# Reading a Nanobody Against an ATP Cone Domain, One Edit at a Time

What does this small domain ask of a binder? The target is an ATP cone domain-containing protein from Sarcina, perhaps one domain of a longer chain. The binder is a nanobody, numbered straight along its chain. Nothing here is measured in a lab: the structures are computed, and each verdict rests on how a prediction model rates the interface.

Target: MQVRKRNGFIRNFKTIKIEHSIINSANDVGIFLTESDIKLLVHEILYMITKVHKDSLSRVISTYELKGMVYCALINEGFSEVAESYMDIAFRKYS
Starting design: QVQLQESGGGLVQAGGSLRLSCAASGNPSELGRMGWYRQAPGKEREFVAAILRLGSTDYADSVKGRFTISRDNAKNTVYLQMNSLKPEDTAVYYCASGPDRYWGQGTQVTVSS

A model of the two together, with the target as the first chain:
């Protein structure tokens, strides 16, 4: 799966970048996430991507779409403070 | 505010089975990710299993294939089915929820050889 950046540049999707973004967002609000929390959230995000894109991880996805899915996963699993922190950082900085 | 109550612990022979329950009350509509942890005497608390609101599960390597986590969202209850129990599974088992980590009081599981 690839991600289209706001400058038009296409880069390979790396789950580690999502993990770091979630961890940083949690740290900013003083919430600790376990390794299991992060693993399961990433799995849910990948599931959302495949559900919308017909199991195709080779498709190019926009950074805005990806960030929206991360936000939704966080909300769905009861990490609302982390979700708000994530949305505030992700969208304020042009994603 | 969420309150968690574990039940189902006890004494069982090696090779046996137990089913733990974790009932949530208070404001359980905010429950998302739920987990089971355990602590043996003199050891740090360790992760056992977790289940997301949407049903995805994760397990510690030491229990994979023997333990099954499940949830009944209508009853606000999470279960841990423990099969093929070993003496090293002896611990107090704790149920936990969410990022604020609401915790139950624990239930003792003792596996005799």

How does the starting design sit? Its three loops meet a mostly helical face of the target. In the first loop, binder R33 forms a salt bridge with target D37 and packs on F79. In the second, L52 and L54 pack on the helix carrying L40 and E44, while D58 pairs with K39 and hydrogen-bonds to S36. In the third, P99 packs on I31 and F79. Each step below edits the template, the best design so far.

## R101->K

Binder R101, in the third loop, has no steady contact with the target. Would the R101->K variant outcompete the template for the target?

Yes, plausibly it would. K101 makes only a light contact with target E81. Their opposite charges may help a little, but so faint a contact doesn't fully explain the gain. K101 joins the template.

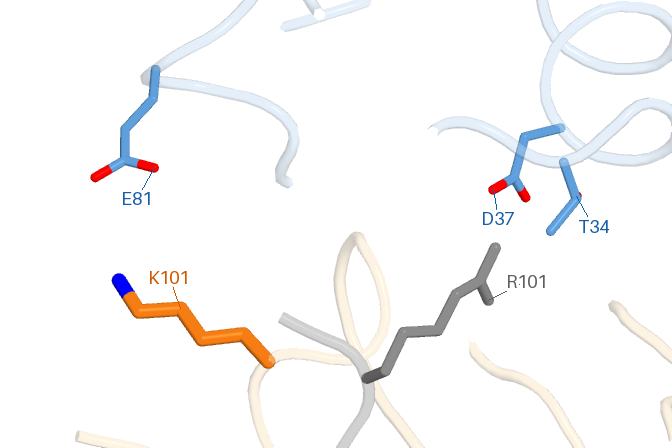
R101->K, with the old side chain gray, the new one orange and the target's T34, D37 and E81 blue. Throughout, dashed lines are the polar contacts of just the one model drawn; the discussion ignores those that don't recur across predictions.

## L52->V

Binder L52, in the second loop, packs on target L40, E44 and E77. Assuming the L52->V variant were built, would it beat the template at binding the target?

Probably not; it is predicted to fall short. V52 still packs on L40 and E77 but loses E44, and binder R33 loses its packing on F79. The likely reason is size: valine is smaller and covers less. The template keeps L52.

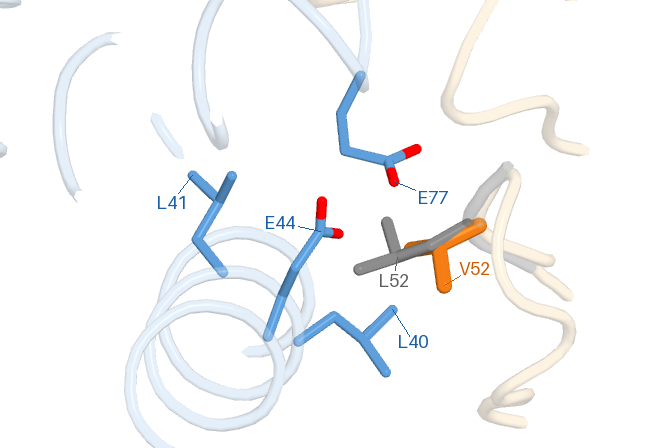
L52->V beside the target's L40, L41, E44 and E77.

## G32->I with R53->I

Binder G32, in the first loop, lightly touches target N76, E77 and G78. R53, in the second, uses its side chain to hydrogen-bond to the backbone of N76, and its own backbone to bond to E77. Does the double variant gain or lose affinity for the target?

It loses affinity, by a wide margin in the prediction. The model finds no settled placement, so there are no new contacts to read. Isoleucine at 53 cannot replace arginine's side-chain hydrogen bond, but the pair doesn't say which edit does the harm. Neither is kept.

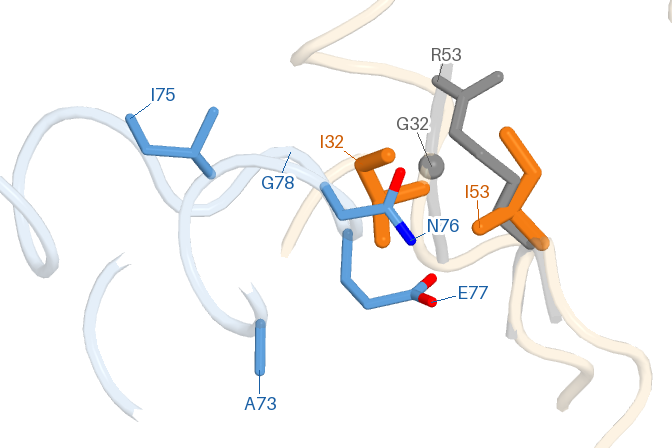
G32->I and R53->I laid onto the earlier design's pose, with the target's A73, I75, N76, E77 and G78.

## G32->K with D58->E

G32 is as before. Binder D58, late in the second loop, hydrogen-bonds to target S36, packs on S36 and L40, and forms a salt bridge with K39. Any binding benefit from lysine at 32 and glutamate at 58?

None; the pair is a predicted liability, and a large one. Again no trustworthy placement emerges. Glutamate keeps the negative charge but is longer than aspartate, so fit could matter at 58; equally, the lysine at 32 could be to blame. The template stands.

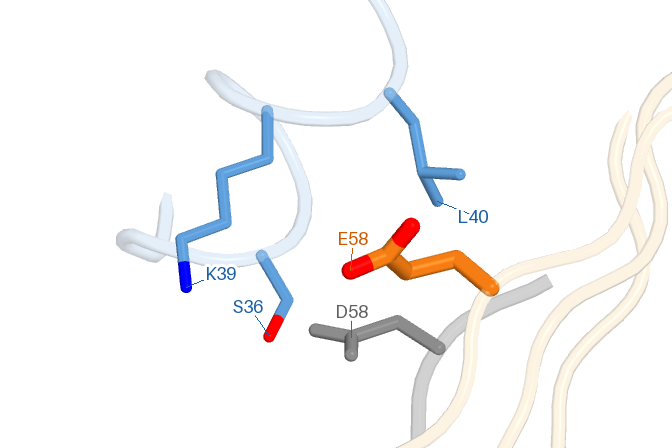
D58->E beside the target's S36, K39 and L40.

## R53->D with S56->I

R53 still holds the backbone of target N76 with its side chain. Binder S56, nearby in the second loop, only grazes L40. Would this double variant outcompete the template?

No, plausibly it would lose. I56 gains packing on target H43 and E44, yet D53 keeps only the backbone hydrogen bond to E77. A likely reason is that aspartate, shorter and oppositely charged, doesn't replace what arginine does at N76. Both edits are dropped.

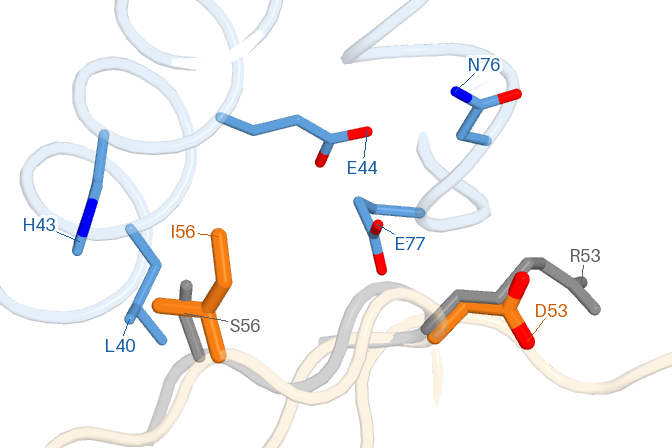
R53->D and S56->I beside the target's L40, H43, E44, N76 and E77.

## L52->N with D58->H

L52 packs on target L40, E44 and E77; D58 serves S36, L40 and K39. Assuming this pair were built, would it beat the template?

Probably not; it is expected to fall far short. The model cannot place the variant with confidence. Asparagine gives up greasy surface and histidine gives up a firm negative charge, so either edit might hurt, and the step cannot separate them. The template is unchanged.

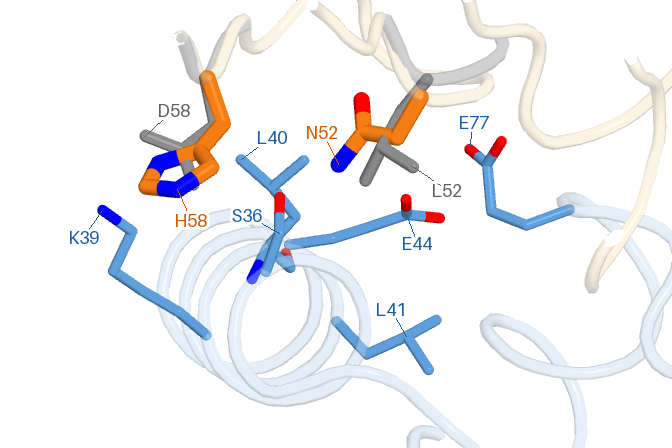
L52->N and D58->H laid onto the earlier design's pose, with the target's S36, K39, L40, L41, E44 and E77.

## G32->A

Now glycine 32 is edited alone, and by the smallest step: one methyl group. The glycine lightly touches target N76, E77 and G78. Does the variant gain or lose affinity?

It loses affinity, and the predicted loss is large. Even alanine leaves the model without a dependable pose. Perhaps there is no room here for a side chain, or the loop needs glycine's flexibility. G32 stays.

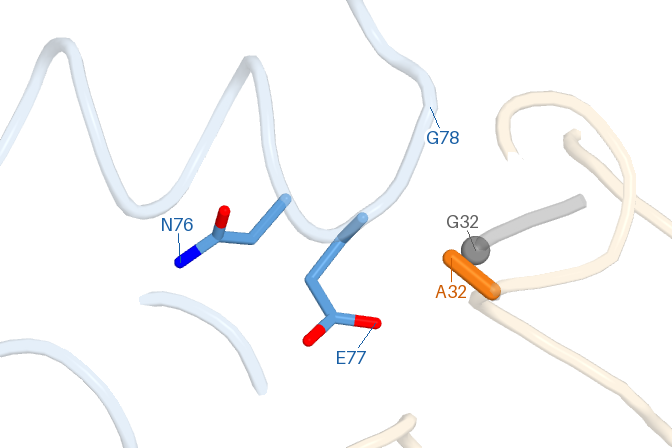
G32->A beside the target's N76, E77 and G78.

## L52->V with L54->R

Valine returns at 52, this time with a partner. Binder L54, also in the second loop, packs on target E44. Any binding benefit from the two together?

Yes, a predicted benefit. R54 packs on target E44 and Y47 and forms a salt bridge with E44; V52 now packs on L40, E44 and E77, and S56 gains a hydrogen bond to E44. Since L52->V alone was predicted to hurt, the gain probably leans on R54, whose positive charge suits E44. Both edits enter the template.

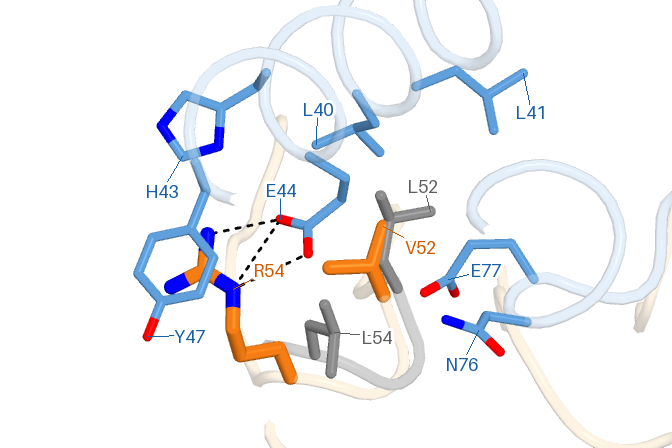
L52->V and L54->R beside the target's L40, L41, H43, E44, Y47, N76 and E77.

## R54->N with G98->L

R54 has its salt bridge with target E44 and its packing on Y47. Binder G98, in the third loop, lightly touches G78. Would this variant outcompete the template?

No, plausibly it would lose, and heavily. No reliable pose remains. Asparagine has no charge to offer E44, while leucine adds bulk where there was none; the blame can't be divided. Both edits are rejected.

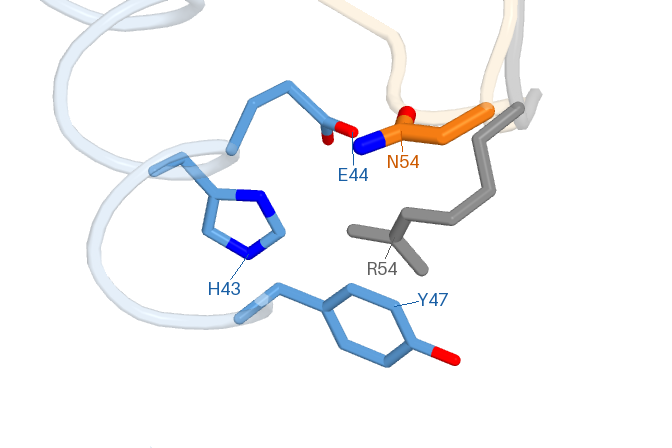
R54->N laid onto the earlier design's pose, with the target's H43, E44 and Y47.

## G32->Q with D58->Q

G32 makes its light contacts with target N76, E77 and G78. D58 hydrogen-bonds to S36, packs on K39 and L40, and pairs with K39's charge. If both became glutamine, would the result beat the template?

Probably not; the prediction puts it far behind. The pose is lost once more. Glutamine at 58 is neutral, so it can't form the salt bridge, but a side chain at 32 already looked costly by itself. The template holds.

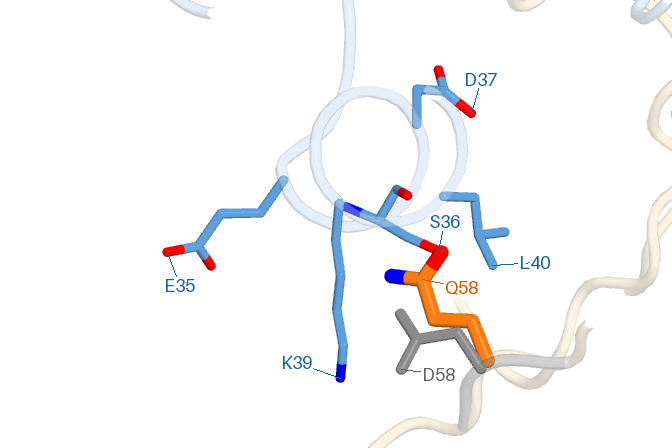
D58->Q laid onto the earlier design's pose, with the target's E35, S36, D37, K39 and L40.

## R53->H

Here R53 is edited alone. Its side chain hydrogen-bonds to the backbone of target N76, and its backbone to E77. Does histidine gain or lose affinity?

It loses affinity, by the model's reckoning. H53 keeps the backbone hydrogen bond to E77 but not the side-chain one to N76. Histidine is shorter than arginine, which probably explains the lost contact. R53 remains.

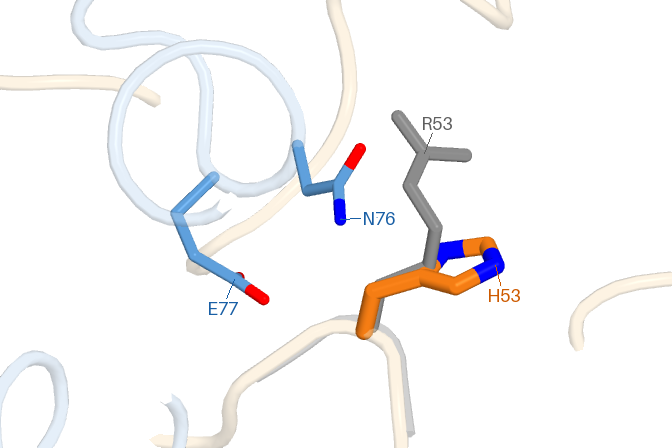
R53->H beside the target's N76 and E77.

## E30->S

Binder E30, in the first loop, lightly touches target G78. Any binding benefit from a small, neutral serine?

None; it is a predicted liability. S30 has no steady contact, though binder K101 gains a salt bridge with target E81. That gain should help, so the contacts don't explain the result. E30 stays.

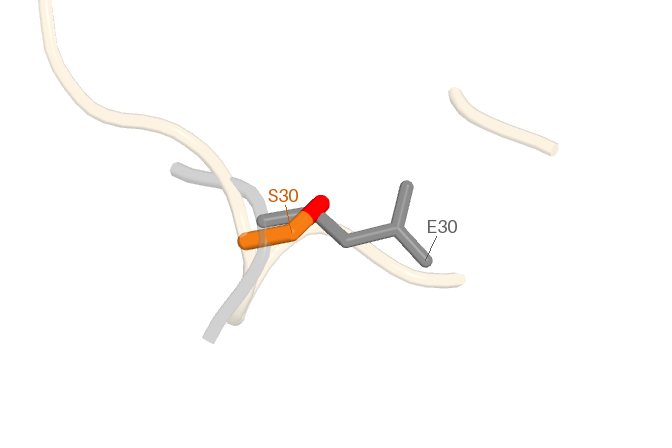
E30->S, with no target residue close enough to be drawn.

## R33->K

Binder R33 forms a salt bridge with target D37 and backbone hydrogen bonds with E77. Lysine keeps the positive charge. Would it outcompete the template?

No, plausibly it would lose by a wide margin. K33 retains a backbone hydrogen bond to E77, but the salt bridge is gone, and V52 and R54 lose their contacts with E44. Charge alone seems not to be enough; arginine's larger, flatter head group probably matters. R33 stays.

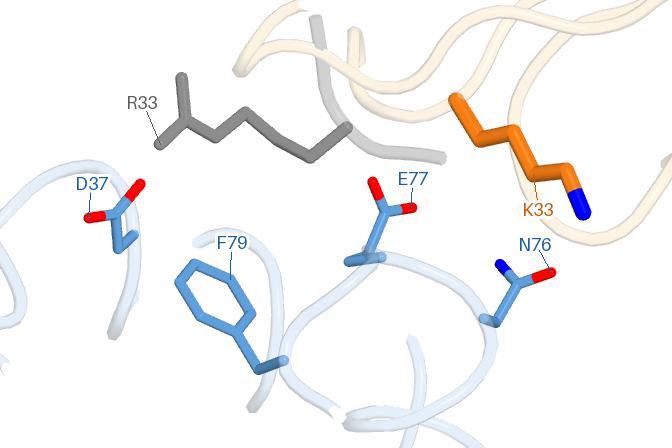
R33->K beside the target's D37, N76, E77 and F79.

## D58->N with P99->G

D58 bonds to target S36 and K39 and packs on L40. Binder P99, in the third loop, packs on I31 and F79. Assuming both edits were built, would the variant beat the template?

Probably not; it should fall far short. N58 keeps the hydrogen bond to S36 and the packing on L40, but being neutral it loses the salt bridge with K39. G99, with no side chain, scarcely meets F79. K101 gains a salt bridge with E81, while S56 loses its hydrogen bond to E44. Both edits remove something, and neither can be singled out. The template is kept.

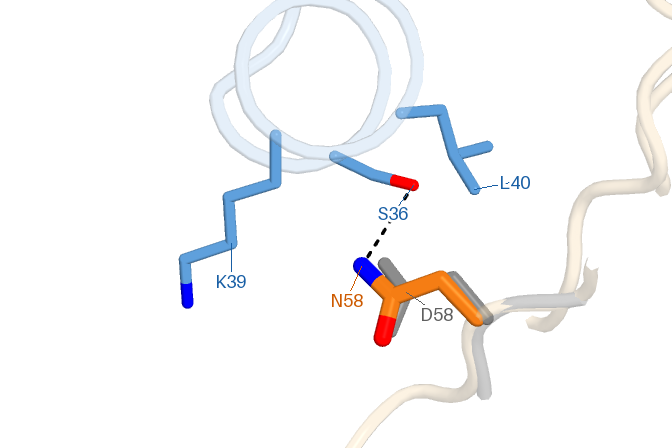
D58->N beside the target's S36, K39 and L40.

## R54->I with D58->W

R54 pairs with target E44, and D58 with K39. Does replacing both charges with greasy side chains gain or lose affinity?

It loses affinity, with a large predicted drop. The model settles on no pose. Neither isoleucine nor tryptophan can form a salt bridge, which likely counts against the pair, though their shares are unknown. The charged residues stay.

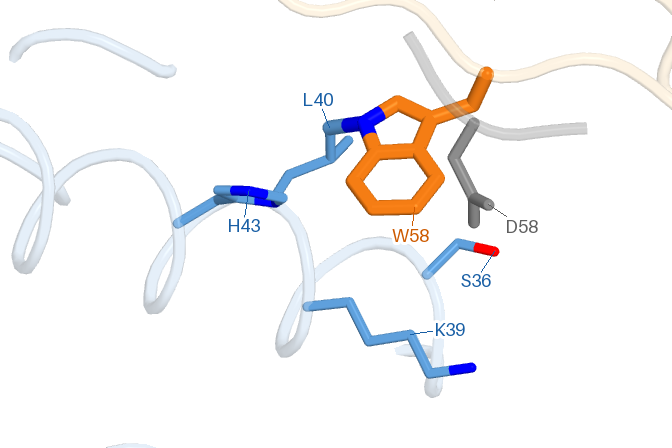
D58->W beside the target's S36, K39, L40 and H43.

## D58->T with G98->D

D58 has its usual partners, target S36, K39 and L40; G98 lightly touches G78. Any binding benefit from threonine and aspartate here?

None; the pair is a severe predicted liability. Confidence in the pose disappears. Threonine can still hydrogen-bond but carries no charge for K39, and the edit at 98 clouds the verdict. Neither is adopted.

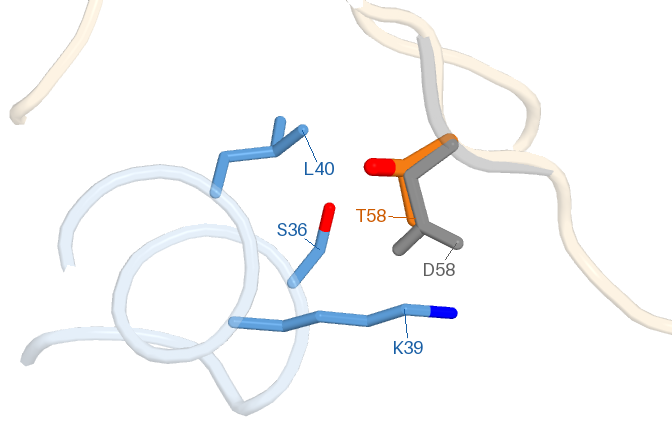
D58->T laid onto the earlier design's pose, with the target's S36, K39 and L40.

## L31->I with S56->V

Binder L31, in the first loop, lightly touches target N76. S56 hydrogen-bonds to E44. Would this variant outcompete the template?

Yes, plausibly it would. I31 has no steady contact, V56 trades the hydrogen bond for packing on target H43, and K101 gains a salt bridge with E81. V56's new packing may contribute, but the edits came together and the credit is shared. Both join the template.

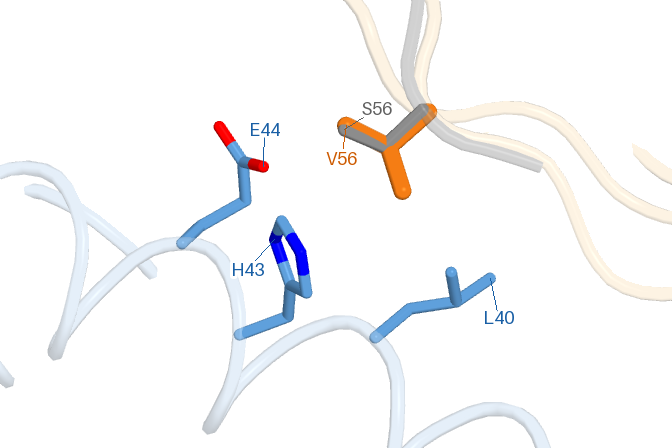
S56->V beside the target's L40, H43 and E44.

## G32->M with V56->Y

G32 has the same light contacts, and V56 packs on target H43. Assuming methionine and tyrosine went in together, would they beat the template?

Probably not; they are predicted to fall far behind. No firm pose survives. Both side chains are much bulkier than those they replace, and 32 has tolerated no side chain so far, so tyrosine at 56 isn't fairly tested. The template stays put.

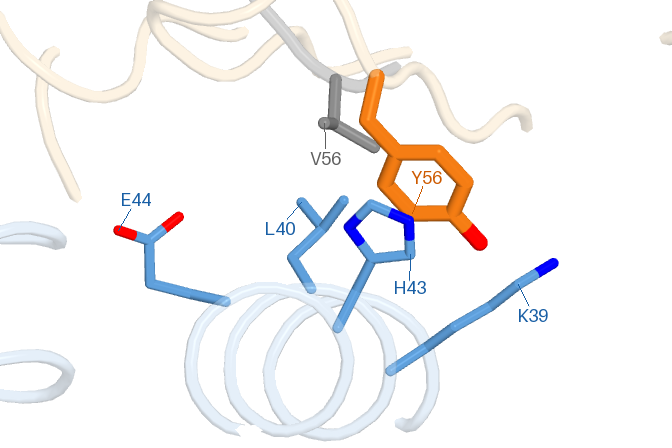
V56->Y beside the target's K39, L40, H43 and E44.

## The design that remains

The overall best is the template from the L31->I and S56->V step, predicted to be far better than the start. It carries I31, V52, R54, V56 and K101.

Final design: QVQLQESGGGLVQAGGSLRLSCAASGNPSEIGRMGWYRQAPGKEREFVAAIVRRGVTDYADSVKGRFTISRDNAKNTVYLQMNSLKPEDTAVYYCASGPDKYWGQGTQVTVSS

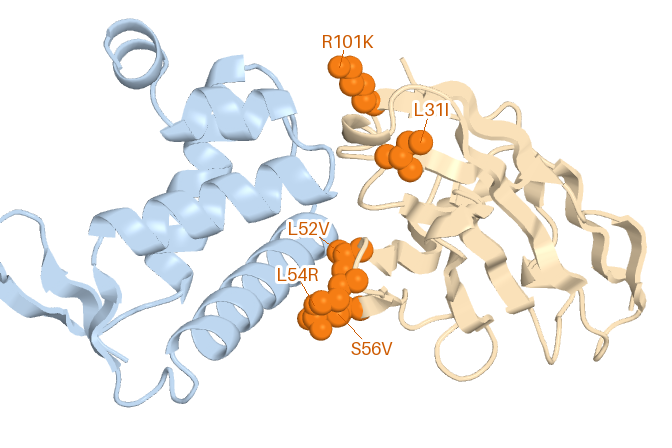
The whole final complex, target pale blue and binder pale orange, with the side chains that differ from the start as orange spheres.

## What this target wants from a binder

Which positions carry the interface? The predictions favor arginine at 33, facing target D37 and E77; even lysine costs a great deal. They favor arginine at 53, whose side chain reaches N76, and a positive residue at 54 to meet E44. At 58, aspartate suits K39 and S36: every replacement fared far worse, though always alongside another edit.

Where does greasy surface help? Position 52 favors a hydrophobic residue against L40, with valine working beside R54. A modest valine at 56 and proline at 99 also look useful, with less certainty. Lysine at 101 can reach E81.

What should be avoided? Any side chain at 32, where even alanine is predicted to fail. Edits at 98 also look risky, though they were never tried alone. And beware of judging an edit once and for all: valine at 52 looks poor in one setting and acceptable in another.